Side-chain replacements in an antibody Fv against a Vulcanisaeta Like-Sm protein

The starting design is an antibody Fv whose loops lie across the strands, loops and a helix of the Like-Sm ribonucleoprotein core from Vulcanisaeta. Every structure here, and every gain, loss or tie, is a computational estimate rather than a measurement.

Target sequence: MERPQQPMKTLQKLVGKHVTIRLKNNKVLRGVLVNYDDCMNLIIDEGEELDQKGENVVVKYGRLVIRGTQVLYITSEETMG

Starting design: VH: QVQLQESGPGLVKPSETLSLTCTVSGFSISSGRWHWVRQAPGKGLEWLGVIQSSGVPHYNTPFTSRLTISVDTSKNQFSLKLSSVTAADTAVYYCARMEDFSLSHWGQGTLVTVSS VL: EIVLTQSPDFQSVTPKEKVTITCRASQSVLEYLHWYQQKPDQSPKLLIKHASTLQSGIPSRFSGSGSGTDFTLTINSLEAEDAATYYCQQGVNIRPTFGQGTKLEIK

In silico complex, binder last:
């Protein structure tokens, strides 16, 4: 399965950017990374839950916190396209 | 016990560069987030920027062209340089450590006066 | 930018009375709203983090409440030493912002 959380250097560069986050429970979230802490807790703006394919929005959250222990990995939408 | 102490010149001439150093004791600067905040006489608190020891700093938008924040992990210090200063930059400058999204530890502050 | 608006700007209060200071955020800051006390010629001191968590060494007469956009700092039975300026601060994004401050004086 997918791997580990991204290093802190990468998170710093992602602030203000659109990210996609895969959780350990297989949920896929996306939004704008607005903050994080040393435990990789993430604060996301304009947060949305996507389906498993990452194609359709199934839930809109707005601003939310994602606990670092729940994060499988993070990707930048900027690098995807 | 975490302690922060600002140091640097208290008087800077207009158009020159304001330079301050924050010395951290009781905790390693390689962990955490390190902020500069200032307060003009009689005014409120104004955030300037943040740096983590291994990363890119983030600056408050009005200061992006003039402000540099850097870290020296070997000395357990982080620094501020603000170029092209004017009288409007006269303020007490604070360094602070952020924990749990709050500024939990503050230095004593140092007054910097910009005057001819 | 998240704007924090405090109310009132200034309050003169009789000792032993209850003081309420409010902070309203222009958008949700979740629970990441913090309160600081600043006495003249001193650095700010963190009183309450995460809306309601009282910091070690802070008297129990201080309390905080709220979430989202509306927050309240309460001083229950004011003491003379509480004369100071109080600031709220949001930490929800990488760029913290402060309220304009509430100056509290003793009558």
């Amino acid at each position: 399965m997918e791997r580990p959380q991204q290093p802190m250097k990468t998170l710093q560069k992602l602030v203000g950017k659109h990210v996609t986050i895969r959780l350990k429970n297989n949920k896929v979230l996306r939004g704008v990374l607005v903050n994080y802490d040393d435990c990789m807790n993430l604060i996301i703006d304009e947060g949305e839950e996507l389906d498993q394919k990452g194609e359709n929005v199934v839930v809109k959250y707005g601003r939310l916190v994602i606990r670092g222990t729940q994060v499988l990995y993070i990707t930048s939408e900027e690098t995807m396209g | 016990q975490v302690q922060l102490q600002e140091s640097g010149p208290g008087l800077v001439k207009p158009s020159e560069t304001l330079s301050l150093t924050c010395t951290v004791s009781g905790f390693s600067i390689s962990s955490g987030r390190w902020h500069w905040v200032r307060q003009a006489p009689g005014k409120g608190l104004e955030w300037l920027g943040v740096i983590q020891s291994s990363g890119v700093p983030h600056y408050n938008t009005p200061f992006t062209s003039r402000l540099t924040i850097s870290v020296d992990t070997s000395k357990n210090q982080f620094s501020l340089k603000l170029s092209s200063v004017t009288a409007a930059d006269t303020a007490v400058y604070y360094c602070a450590r952020m924990e749990d999204f709050s500024l939990s530890h503050w230095g004593q502050g140092t007054l910097v006066t910009v005057s001819s | 930018e998240i704007v924090l608006t405090q109310s009132p700007d200034f309050q003169s209060v009789t000792p032993k009375e209850k003081v309420t200071i409010t902070c309203r955020a222009s958008q949700s800051v979740l629970e990441y709203l913090h309160w600081y006390q600043q006495k003249p010629d001193q650095s700010p001191k963190l009183l309450i983090k995460h809306a309601s968590t009282l910091q070690s060494g802070i008297p129990s007469r201080f309390s905080g409440s709220g979430s989202g956009t509306d927050f309240t700092l309460t001083i229950n039975s004011l003491e003379a030493e509480d004369a100071a300026t109080y600031y709220c601060q949001q930490g929800v994004n990488i760029r913290p912002t402060f309220g304009q401050g509430t100056k509290l004086e003793i009558k």

Numbering is sequential along each chain, and antibody residues are always marked heavy or light. Heavy CDR2 faces target K9 and Q12 on the helix, heavy CDR1 reaches target N35, Y36 and D38, and heavy F101 rests on the strands. The light chain covers target V15, V34, N35, I43, R63 and V65.

1. What does heavy G32H do, where glycine makes only a backbone hydrogen bond to target D38? Predicted binding is improved, and this variant becomes the current lead. Histidine keeps the bond and also packs against D38, while heavy V56 gains contact with target K13. The added contact surface probably accounts for the gain.

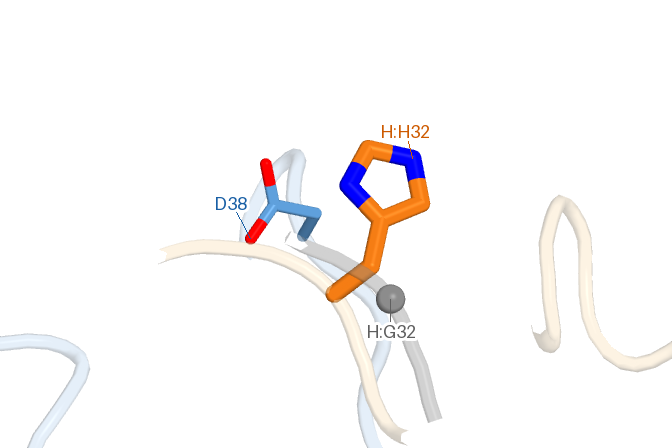
Heavy G32H beside target D38, with the old residue gray, the new side chain orange and target residues blue. Each close-up shows one of several predicted models, with close polar atoms joined by dashes; the text follows the consensus of the predictions, so the two can differ.

2. With histidine lying against target D38, how does a different ring, heavy H32Y, compare? Predicted binding is essentially unchanged, so histidine stays. Tyrosine makes the same backbone bond and packing contact, which suggests that either ring can supply the useful surface.

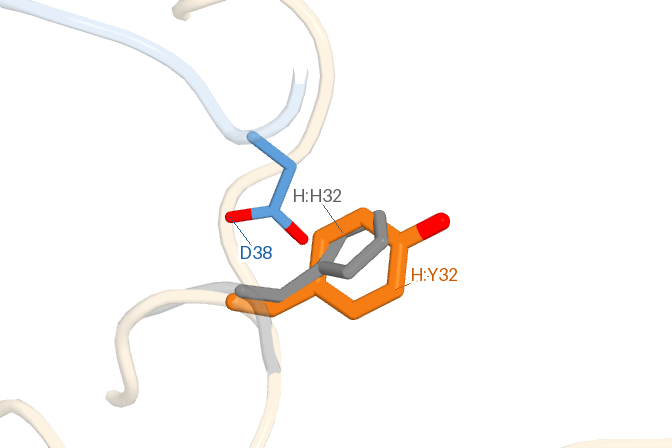
Heavy H32Y beside target D38.

3. Heavy F101 lies against target N35, Y36, D37 and I43; what follows when heavy F101Y adds a hydroxyl? The variant ranks far worse than the current lead. It cannot be placed reliably on the target, so its contacts are unknown. Perhaps this site offers neither room nor a hydrogen-bond partner for a polar tip on the ring.

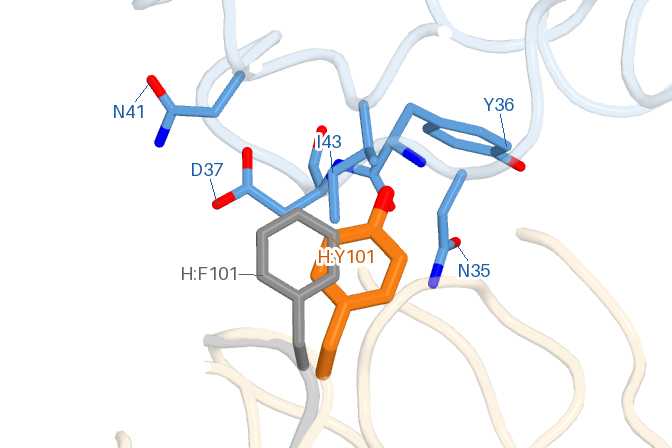
Heavy F101Y laid onto the earlier pose, among target N35, Y36, D37, N41 and I43.

4. How does light V92N fare, where valine nestles against target I43 and R63? Computed binding goes down sharply, and no dependable bound arrangement emerges. A polar amide is likely a poor match for the hydrocarbon of I43, since it gives up water and gets little back.

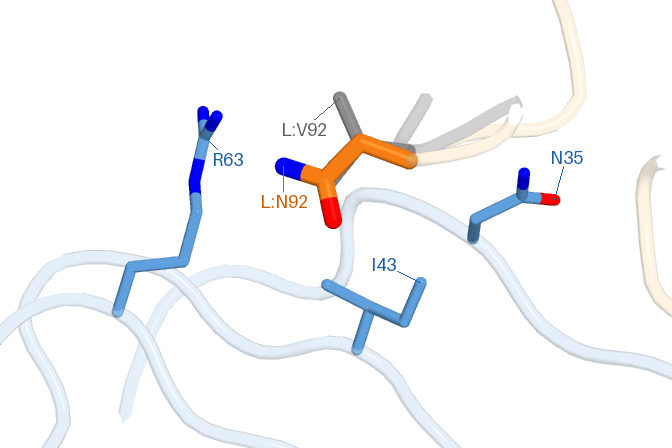
Light V92N laid onto the earlier pose, near target N35, I43 and R63.

5. What about heavy H32D, which trades the ring touching target D38 for a carboxylate? This variant underperforms badly in silico, and its position on the target is uncertain. Repulsion between the aspartates is a plausible cause, because lack of a ring is not enough to explain it: glycine still allows a modelled complex.

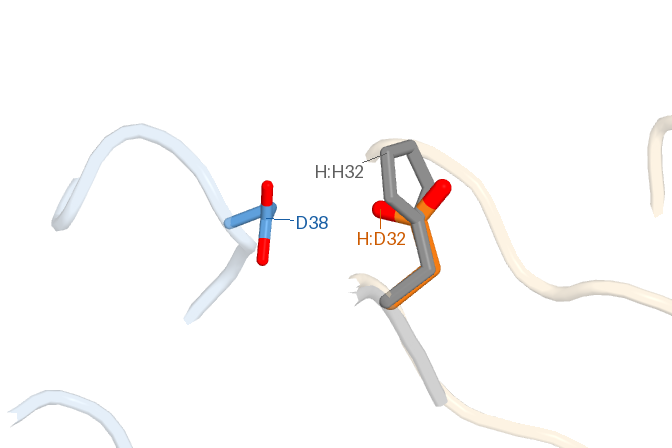
Heavy H32D laid onto the earlier pose, beside target D38.

6. Heavy S54 touches target K9 and hydrogen-bonds to its backbone, so what comes of heavy S54K? The replacement is predicted to impair binding, and the model settles on no trustworthy complex. Lysine may be too long to reproduce serine's close bond, and it brings a positive charge toward another lysine.

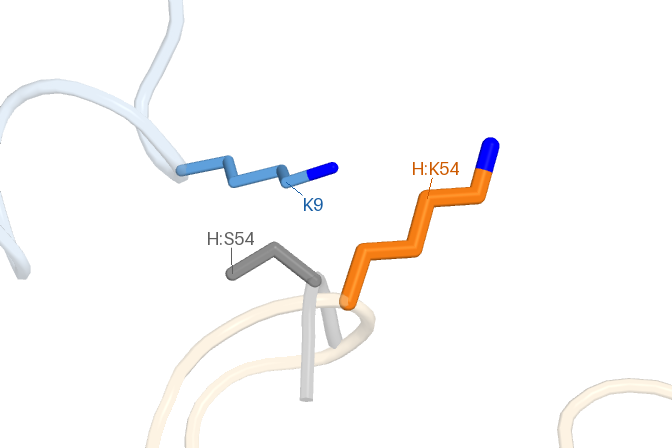
Heavy S54K beside target K9.

7. What happens when light V92A shortens the side chain that meets target I43 and R63? Predicted binding is greatly reduced, with no reliable placement. Alanine is nonpolar but small, so together with the asparagine result, this suggests that the site needs both bulk and hydrophobic character.

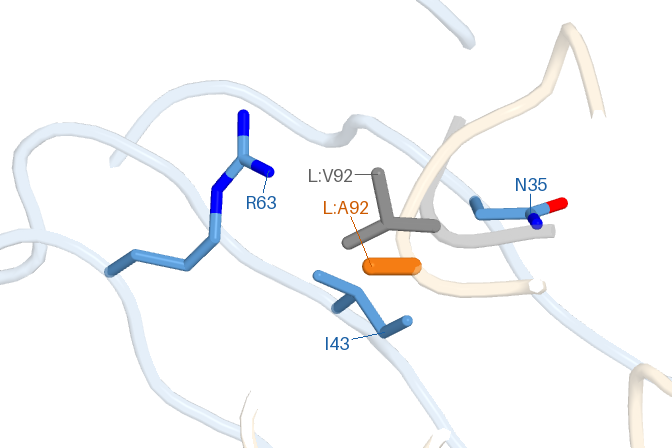
Light V92A near target N35, I43 and R63.

8. How does an amide, through heavy S54N, compare with the serine bonded to the backbone of target K9? It ranks worse, and its bound geometry remains unresolved. Asparagine is neutral, so charge cannot explain both losses here. Limited room beside the helix would fit both.

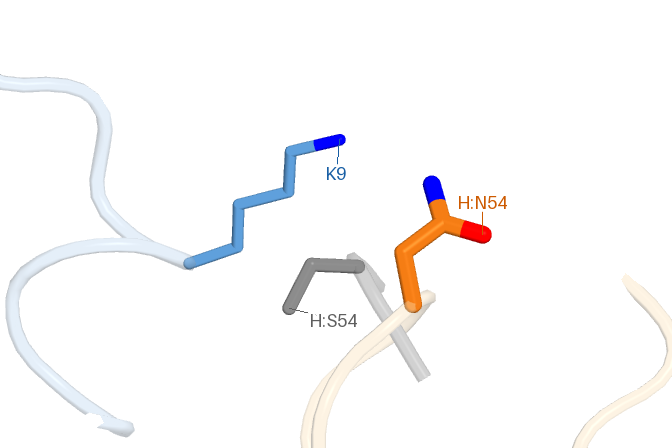
Heavy S54N beside target K9.

9. Heavy R33 hydrogen-bonds to target N35 and the backbone of target Y36, and also packs against Y36; what does heavy R33Q change? Computed binding goes up, and the replacement joins heavy G32H in the current lead. Glutamine preserves those contacts while heavy CDR2 shifts its hold. Heavy Q52 now packs against target Y36, heavy S53 and the backbone of heavy S54 bond to target Q12, and heavy V56 loses its grip on target Q12 and K13. The shorter, neutral side chain may help by letting the neighboring loop settle differently.

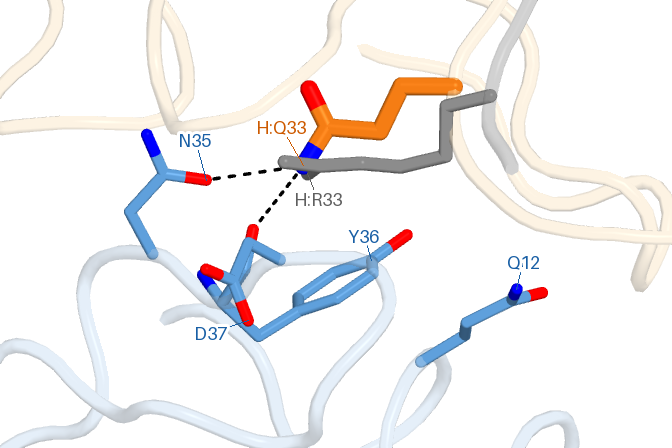
Heavy R33Q with target Q12, N35, Y36 and D37.

10. What is the effect of heavy M98I, where methionine only grazes target N35 and D38? The variant ranks about level with the current lead and is not kept. Isoleucine makes no lasting contact with the target, so methionine's faint contacts probably contribute little.

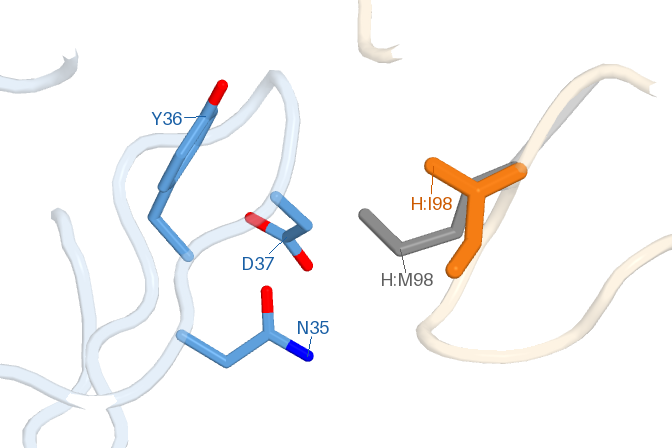
Heavy M98I near target N35, Y36 and D37.

11. Light E31 just brushes target R67; how does the shorter acid of light E31D do? It ranks far worse. Aspartate has no persistent target contact, and heavy F101 loses its packing against target N41. Glutamate's longer reach toward the arginine may matter, but these small contact changes do not explain so large a drop.

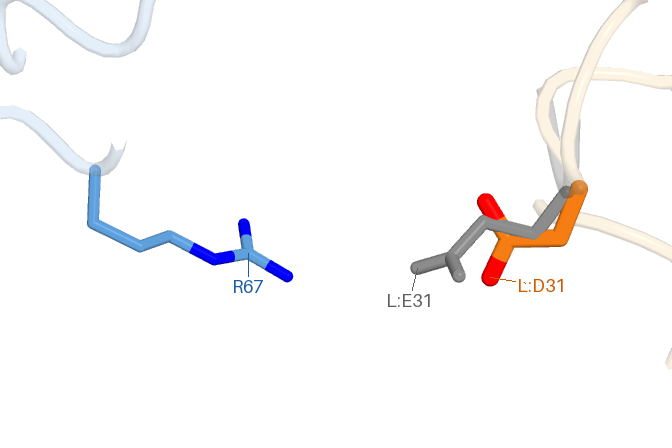
Light E31D near target R67.

12. Heavy V56 now sits at the edge of contact with target K13, so what does heavy V56E bring? Predicted binding is strongly reduced. Glutamate does pack against K13, while heavy Q33 loses its packing against target Y36. The contacts leave the size of the loss unexplained, but they show that pairing opposite charges guarantees no gain.

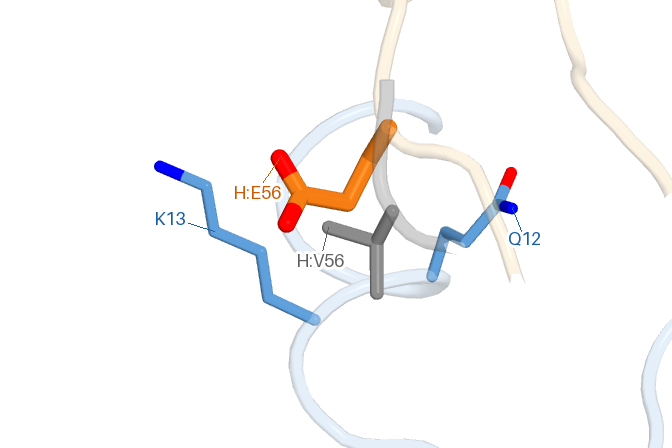
Heavy V56E near target Q12 and K13.

13. What follows from heavy S53D, at a serine that hydrogen-bonds to target Q12? The variant underperforms the current lead by a wide margin in silico and yields no credible docked structure. A larger, charged group may be hard to accommodate here, and a carboxylate cannot donate a hydrogen bond as a hydroxyl can.

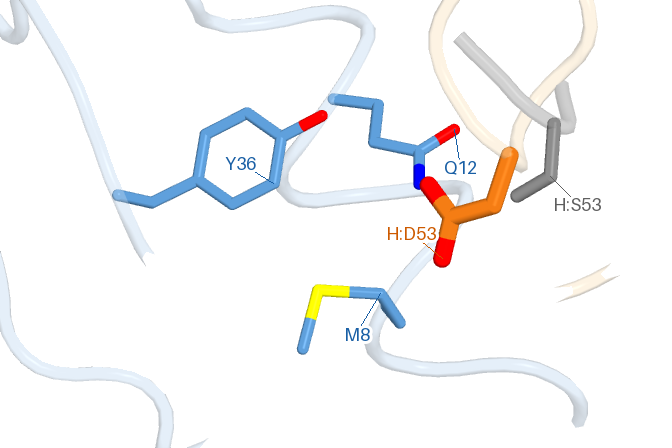
Heavy S53D laid onto the earlier pose, near target M8, Q12 and Y36.

14. Heavy F27 has no sustained contact with the target; where does heavy F27N rank? It comes out about the same, and phenylalanine is retained. Asparagine also stays clear of the target, which probably explains the indifference, though this says little about the antibody's own stability.

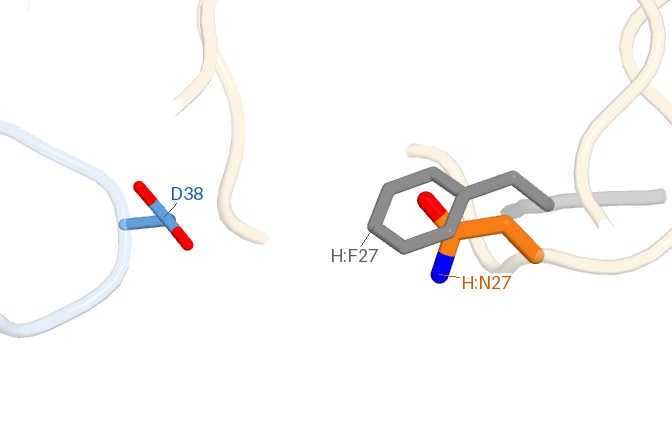
Heavy F27N shown with target D38.

15. Heavy D100 lies close to target D37, so what results from heavy D100S? The variant outperforms the current lead in silico and takes its place. Serine makes only glancing contact with D37, so the benefit most likely comes from removing repulsion between two negative charges.

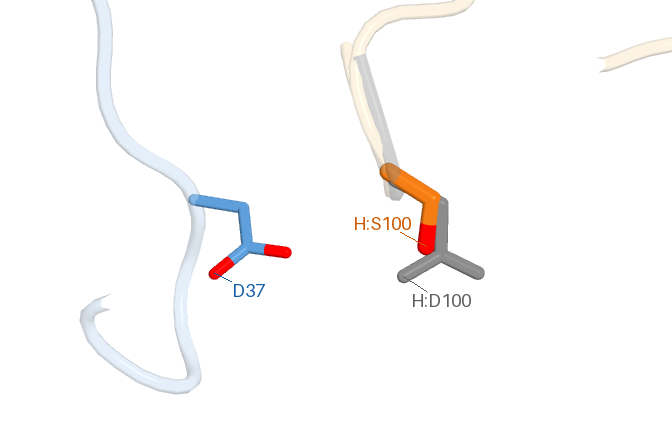
Heavy D100S beside target D37.

The best design overall carries heavy G32H, heavy R33Q and heavy D100S, with the light chain unchanged. It ranks far better than the start, and its interface is predicted with confidence.

Final design: VH: QVQLQESGPGLVKPSETLSLTCTVSGFSISSHQWHWVRQAPGKGLEWLGVIQSSGVPHYNTPFTSRLTISVDTSKNQFSLKLSSVTAADTAVYYCARMESFSLSHWGQGTLVTVSS VL: EIVLTQSPDFQSVTPKEKVTITCRASQSVLEYLHWYQQKPDQSPKLLIKHASTLQSGIPSRFSGSGSGTDFTLTINSLEAEDAATYYCQQGVNIRPTFGQGTKLEIK

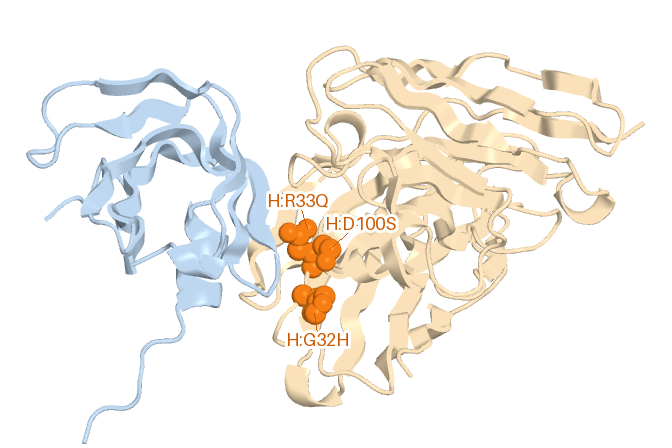
The whole final complex, with the target pale blue, the antibody pale orange and the side chains that differ from the start as orange spheres.

What, then, does this target want from a binder? The predictions favor well-fitted nonpolar side chains around target I43, namely phenylalanine at heavy 101 and valine at light 92. Near the acidic target D37 and D38, they favor a histidine or tyrosine ring at heavy 32 and a neutral serine at heavy 100. Glutamine at heavy 33 suits target N35 and Y36, and small serines at heavy 53 and 54 suit the helix around target K9 and Q12. The light chain's hydrogen bonds to target V34, N35 and R63 also support the modelled interface, though no variant tests them directly.

The predictions disfavor acids facing target D37 and D38, a hydroxyl on the ring at heavy 101, a smaller or polar residue at light 92, and larger side chains at heavy 53 and 54. They also favor keeping light E31 and heavy V56, a reminder that a residue with little visible contact is not always free to change.